# Minibinder design against a lipoate protein ligase C-terminal domain

The target is a lipoate protein ligase C-terminal domain-containing protein from Lactobacillales.

Target sequence, possibly a single domain: QRQMCIRDRYTIERNVRYPAGKISTFANVENSIIKNLKIYGDFFGIKDVQDIENLLIGCKYEYRDVFERLKTIDTTQYFSRMTVEEVAKAIVS

Starting minibinder, the initial reference: GPSPAEIIKELEKEFIQDLKELAKTMKKRFKETIKELKKNGKYSKKNYLKAKKLVLKQFKKKVKEAKEFFKIKKKFYLKKLLKKLHHQ

All structures and binding outcomes here are computed predictions, not experimental measurements.

## Around target Asp42 and Phe44

The first variant combines p.Arg29Lys in binder helix 1 with p.Lys62Phe in helix 2 and is predicted to weaken binding greatly. In the reference, Arg29 hydrogen bonds to the backbone of target Ala20 and Asp42, and Lys62 to that of target Gly41 and Phe43. The variant cannot be placed reliably, so its contacts are unknown. A phenylalanine side chain cannot donate those bonds, a plausible cost, but either replacement could be responsible.

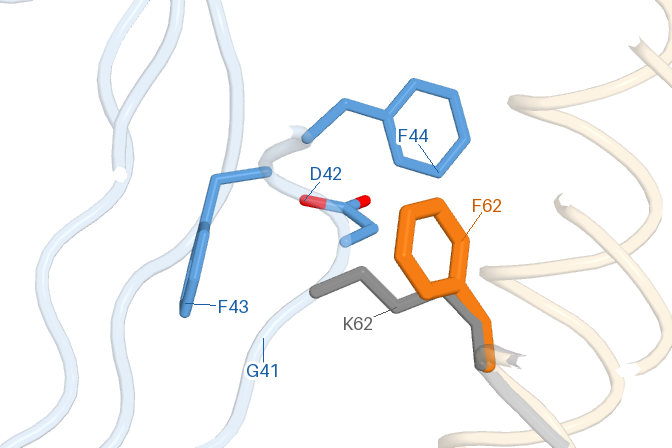
Replacement p.Lys62Phe, laid onto the earlier pose by target Gly41 to Phe44, with the old side chain gray, the new one orange and target residues blue. Each close-up shows one of several predicted models, with close polar atoms joined by dashes; a bond that most other predictions lack is treated as absent in the text.

Pairing p.Glu21Tyr with p.Ala66Met gives a predicted loss. Binder Glu21 forms a salt bridge with target Arg17, and Ala66 lies against target Tyr40. Both new side chains are bulkier and may fit poorly, but the modelled pose is too uncertain to tell. The reference stands.

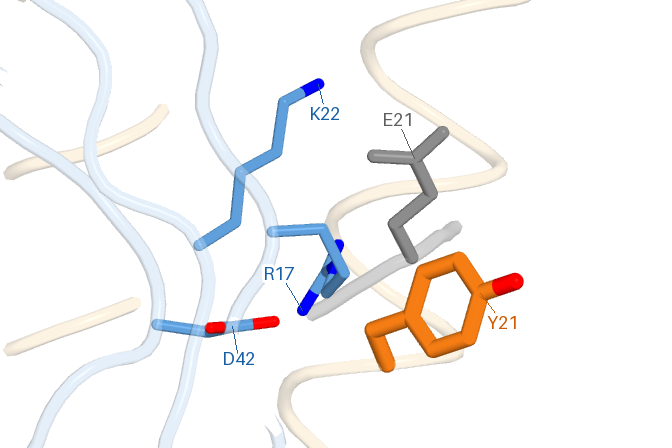
Replacement p.Glu21Tyr near target Arg17, Lys22 and Asp42.

The variant with p.Glu21Asn and p.Met26Ser, both in helix 1, scores above the reference and takes its place. It gives up the salt bridge to target Arg17 and the methionine's contact with target Phe44, and neither new residue touches the target consistently. Helix 2 picks up contacts instead, Lys61 with target Asp48 and both Ile72 and Phe76 with target Tyr10. Smaller side chains may let the helices settle differently, though the effects of the two cannot be separated.

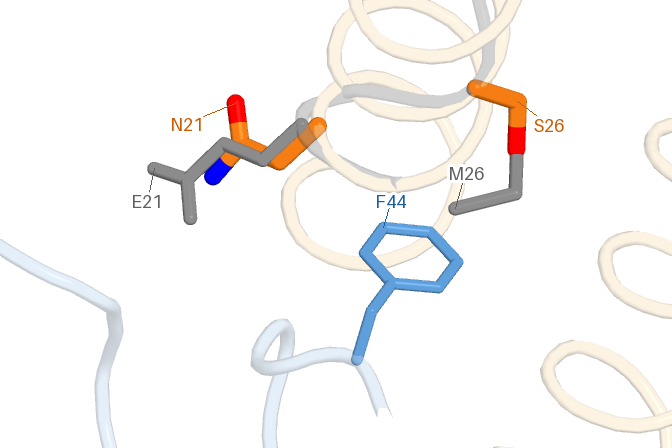
Replacements p.Met26Ser and p.Glu21Asn with target Phe44, the old binder laid onto the new pose.

In helix 2, p.Gln58Arg is predicted to strengthen binding and is carried forward. The glutamine only grazes target Phe44 and Gly45. Arginine lies along target Phe44, Ile46, Lys47 and Asp48, hydrogen bonds to the backbone of Gly45 and Lys47, and forms a salt bridge with Asp48. Its long stem and branched, positive tip appear well matched to a loop offering nonpolar surface, backbone oxygens and an acid.

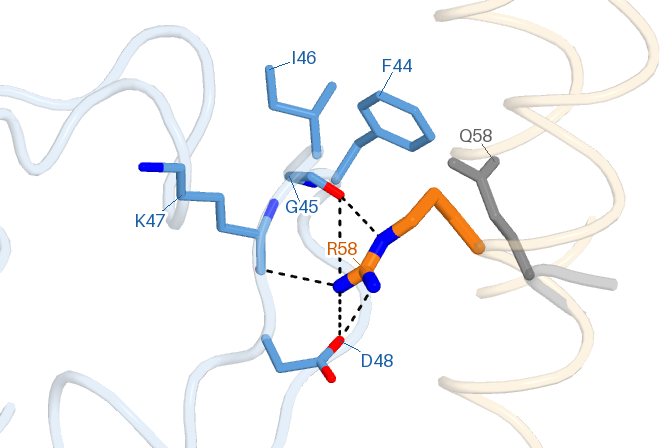
Replacement p.Gln58Arg beside the target loop from Phe44 to Asp48.

Together, p.Thr25Asn and p.Arg29Leu bring a predicted gain and form the new reference. Binder Thr25 hydrogen bonds to the backbone of target Asp42, whereas asparagine reaches that of Ala20 as well. Binder Arg29 by now rests on target Phe44 with its charge close to target Arg81. Leucine removes that likely repulsion and covers target Phe44, Gly45 and Ile46. Either change, or both, could account for the gain.

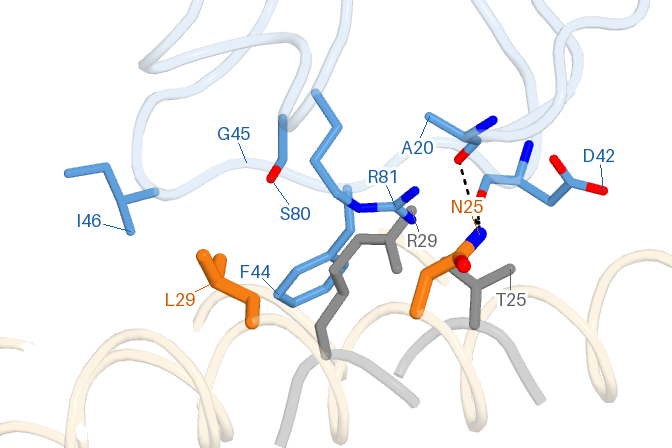
Replacements p.Thr25Asn and p.Arg29Leu among target Ala20, Asp42, Phe44, Gly45, Ile46, Ser80 and Arg81.

## Near target Glu13, Asp42 and Tyr40

A large predicted loss follows p.Tyr77Arg, toward the end of helix 2. In the reference, the tyrosine leans on target Arg2 and hydrogen bonds to it. Arginine forms a salt bridge with target Glu13 instead, while binder Lys73 comes near the like charge of target Lys22 and binder Glu68 loses its hold on target Tyr40. The new ion pair seemingly cannot make up for the disturbance along the helix.

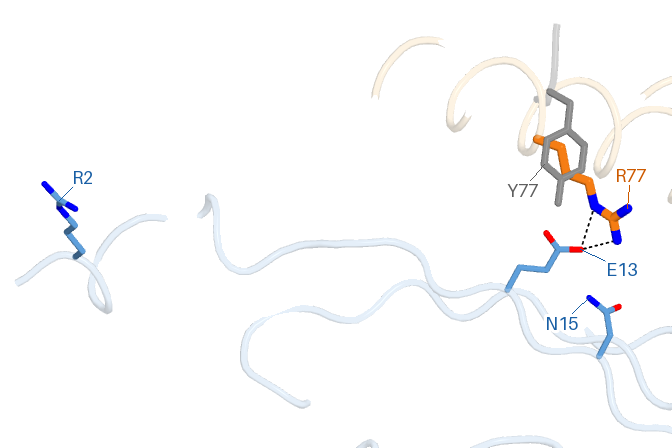
Replacement p.Tyr77Arg with target Arg2, Glu13 and Asn15.

With p.Leu22Tyr in helix 1, the design scores far below the reference. Leucine touches target Asp42, and tyrosine extends that contact to Phe43 and Phe44. However, binder Leu29 loses target Gly45 and Ile46, and binder Phe59 loses target Phe44. The larger ring probably crowds its neighbours off the loop, so more contact at one position need not mean a better interface.

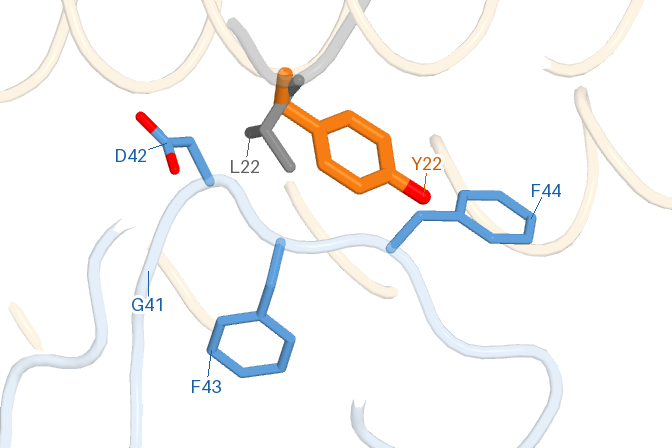
Replacement p.Leu22Tyr beside target Gly41, Asp42, Phe43 and Phe44.

The helix 2 replacement p.Glu68Gly is predicted to weaken binding sharply. Glutamate lies against target Tyr40 and hydrogen bonds to it, and glycine has no side chain to do either. Binder Ile72 also comes away from that tyrosine. Glycine tends to destabilize helices, which may add to the cost.

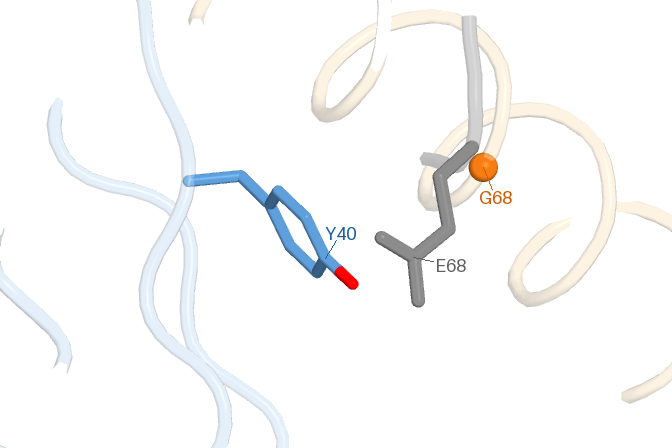
Replacement p.Glu68Gly next to target Tyr40.

## Binder positions 58 and 69

Although it keeps the positive charge, p.Arg58Lys produces a large predicted loss. Lysine still touches target Phe44 and hydrogen bonds to the loop backbone, at Gly45 and Ile46, but lacks arginine's salt bridge to Asp48. Binder Leu29 also loses target Gly45 and Ile46. Charge alone appears insufficient here, and arginine's broad tip may be what engages backbone and acid together.

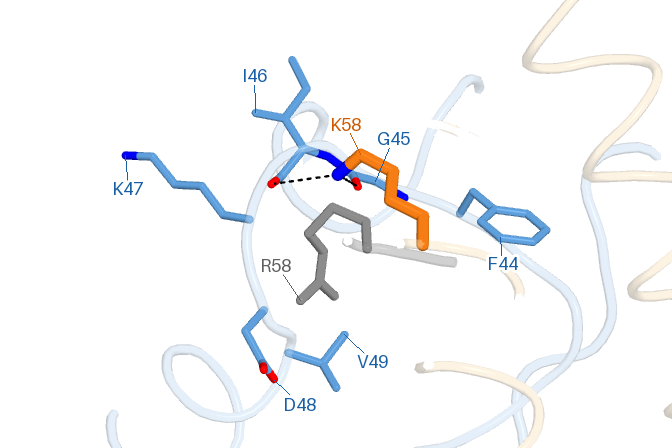
Replacement p.Arg58Lys along target residues Phe44 to Val49.

Next, p.Phe69Val scores below the reference. The binder's phenylalanine spans Ser24, Phe26 and Tyr40 on the target's strands, while valine reaches only Tyr40. Binder Glu68 loses target Tyr40, and binder Ile72 loses target Phe26. Valine is nonpolar but presumably too short to cover this aromatic patch.

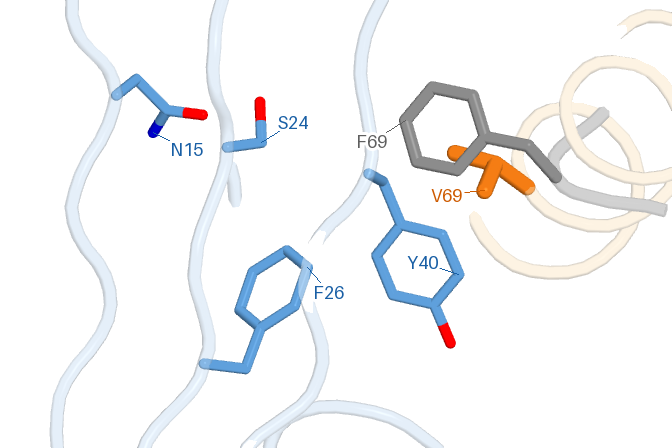
Replacement p.Phe69Val facing target Asn15, Ser24, Phe26 and Tyr40.

At the same position, p.Phe69Asp is predicted to weaken binding severely. Aspartate makes no lasting contact with the target, and binder Glu68 and Ile72 suffer the same losses as with valine. The two variants suggest that size and nonpolar character both matter, with a small charged group the poorer match for the target's rings.

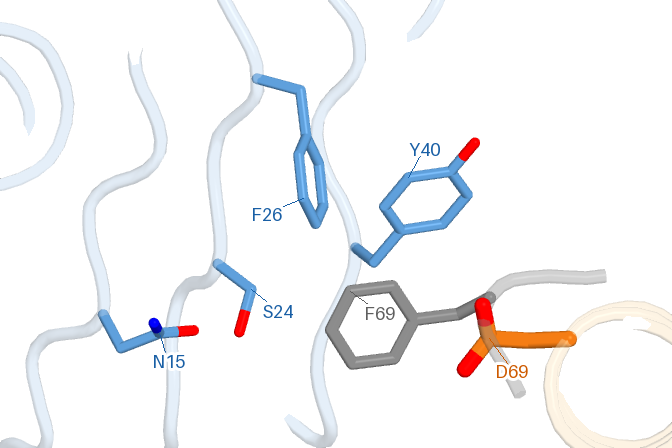
Replacement p.Phe69Asp facing target Asn15, Ser24, Phe26 and Tyr40.

For p.Arg58Leu the result is a predicted loss. Leucine retains only the contact with target Phe44, with no backbone hydrogen bonds or salt bridge, and the binder shifts on the target. Like lysine, it fails to engage target Asp48, which supports a role for that pairing. The contacts do not explain why leucine costs less than lysine. Arg58 stays.

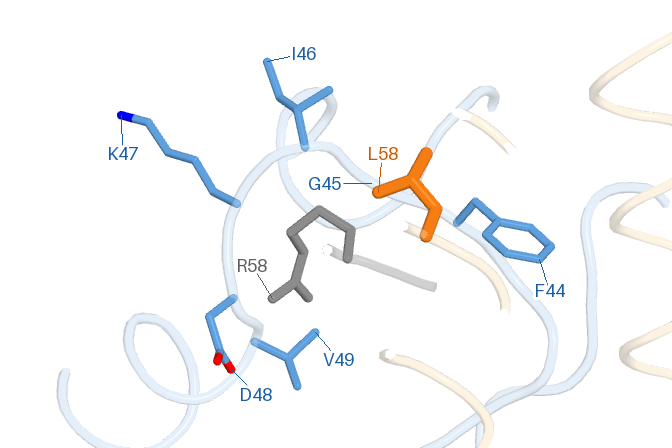
Replacement p.Arg58Leu along target residues Phe44 to Val49.

## Near target Phe26 and Ile46

Late in helix 2, p.Phe76Leu is predicted to strengthen binding, and this variant becomes the reference. The phenylalanine rests against target Met4, near the start of that chain. Leucine meets target Phe26 instead, joining binder Phe69 and Ile72 on that ring. The smaller side chain may fit better into this nonpolar cluster.

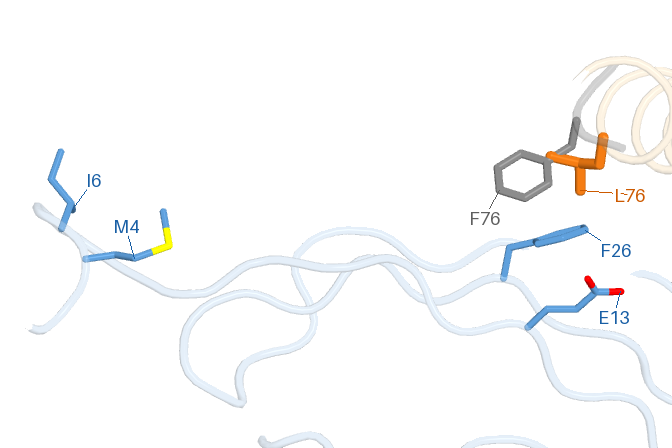
Replacement p.Phe76Leu with target Met4, Ile6, Glu13 and Phe26.

Combining p.Val55Leu and p.Lys73Gln in helix 2 leaves predicted binding essentially unchanged, and neither is kept. Leucine adds target Ile46 to valine's contact with Phe44. Glutamine turns lysine's salt bridge with target Glu13 into a hydrogen bond. Elsewhere, binder Leu54 loses target Ile46 and binder Glu14 loses its salt bridge to target Lys22, so gains and losses may roughly cancel.

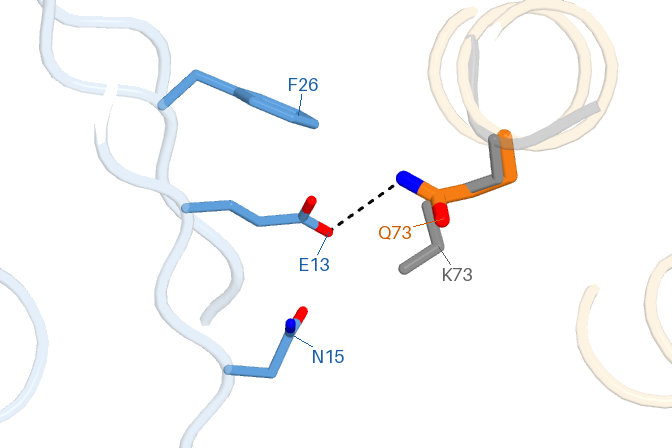
Replacement p.Lys73Gln with target Glu13, Asn15 and Phe26.

Alone, p.Val55Leu also scores level with the reference and is not adopted. The longer side chain again reaches target Ile46, and its binder neighbour Leu54 again loses it, which looks like one contact traded for another. This result also suggests that p.Lys73Gln has little effect in the preceding pair.

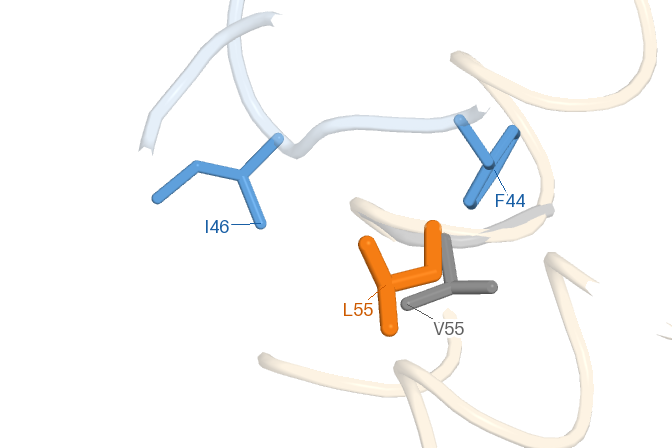
Replacement p.Val55Leu against target Phe44 and Ile46.

## Charged positions on both helices

The pair p.Asp18Arg and p.Ala66Leu makes no appreciable difference to predicted binding, so the reference stands. In helix 1, Asp18 forms a salt bridge with target Lys22 but sits near the like charge of target Asp42. Arginine touches both and hydrogen bonds to target Ser24, yet brings its own charge close to target Arg17 and Lys22. This mixed surface may suit neither sign fully. In helix 2, leucine reaches target Gly41, where alanine has no regular contact.

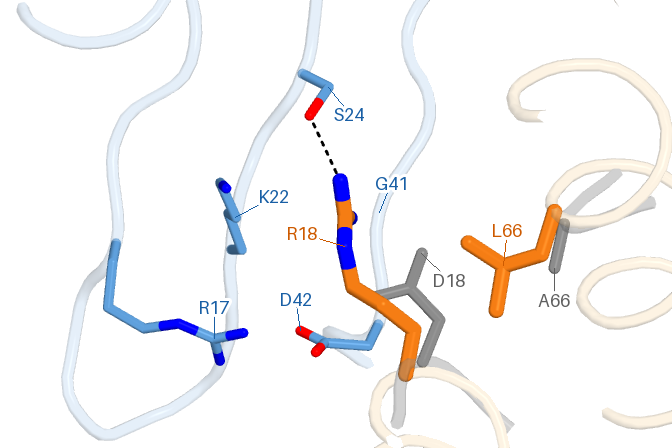
Replacements p.Asp18Arg and p.Ala66Leu with target Arg17, Lys22, Ser24, Gly41 and Asp42.

With p.Glu65Ser in helix 2, predicted binding holds steady, and the glutamate is retained. It lies against target Tyr40 but also near the negative charge of target Asp48. Serine just brushes target Ile39 and Tyr40, so relief from repulsion may offset the lost contact.

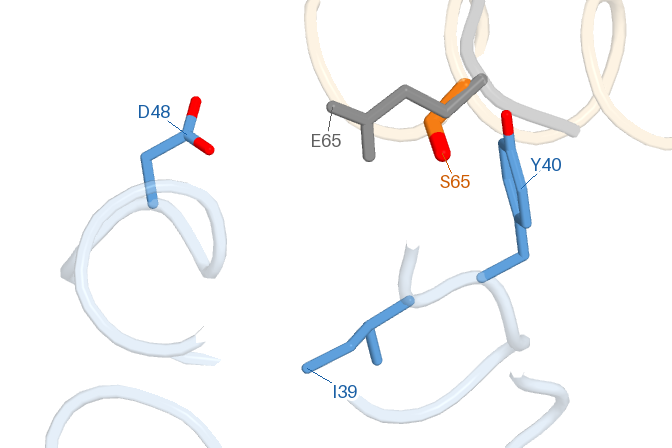
Replacement p.Glu65Ser near target Ile39, Tyr40 and Asp48.

The variant with p.Gln17Glu and p.Lys73Gln scores about the same as the reference and is not carried forward. Binder position 17, in helix 1, stays clear of persistent target contact with either side chain. Gln73 gives up the salt bridge to target Glu13 and only skims target Phe26, while the bridge from binder Glu14 to target Lys22 also disappears. Neither ion pair appears essential.

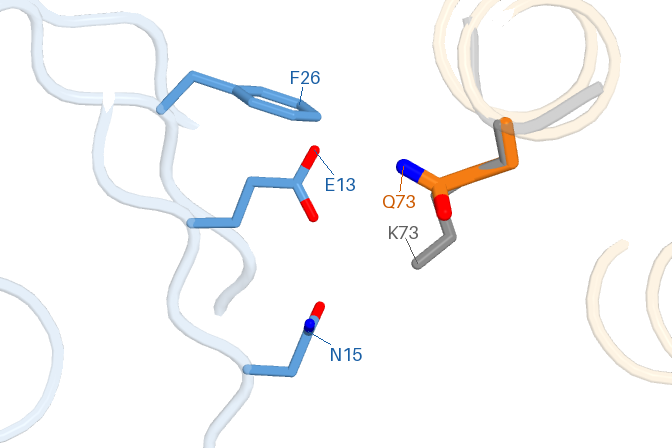
Replacement p.Lys73Gln near target Glu13, Asn15 and Phe26.

## The interface as a whole

The best design carries p.Glu21Asn, p.Thr25Asn, p.Met26Ser, p.Arg29Leu, p.Gln58Arg and p.Phe76Leu. It is predicted to bind far more strongly than the starting design, and its interface is modelled with confidence.

Final minibinder: GPSPAEIIKELEKEFIQDLKNLAKNSKKLFKETIKELKKNGKYSKKNYLKAKKLVLKRFKKKVKEAKEFFKIKKKLYLKKLLKKLHHQ

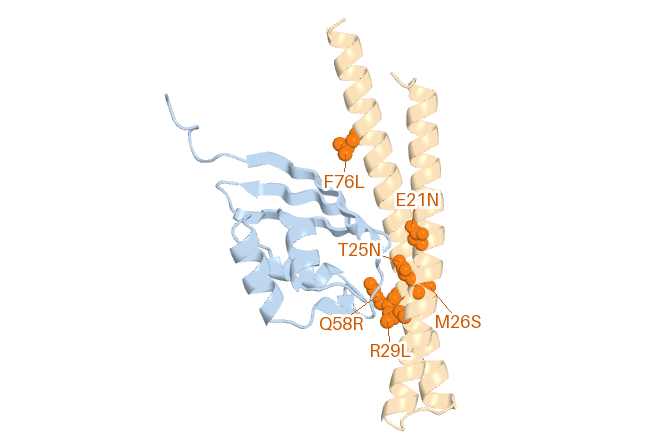
The final complex, with the target pale blue, the binder pale orange and the side chains that differ from the start as orange spheres.

The predictions favor a binder that holds two regions of the target. One is the loop from Asp42 to Asp48, where binder position 58 is best served by arginine, which combines backbone hydrogen bonds with a salt bridge to target Asp48. Binder Leu29, Val55 and Phe59 supply nonpolar contact around target Phe44, while Asn25 and Lys62 donate hydrogen bonds to the target backbone. Small polar residues are favored as a pair at binder positions 21 and 26. The support for positions 21, 25, 26, 29 and 62 comes only from paired replacements.

The other region is the strand face bearing target Phe26 and Tyr40. Here the predictions favor a large nonpolar ring at binder position 69, leucine over phenylalanine at 76, and a side chain at 68 that, like glutamate, can hydrogen bond to target Tyr40. Binder positions 18, 65 and 73 appear tolerant of the charge changes tried.

The predictions argue against lysine or leucine at binder position 58, small or charged substitutes for Phe69, glycine at 68, tyrosine at 22 and arginine at 77. They favor a new contact mainly when it leaves the binder's hold on the loop and the aromatic patch intact.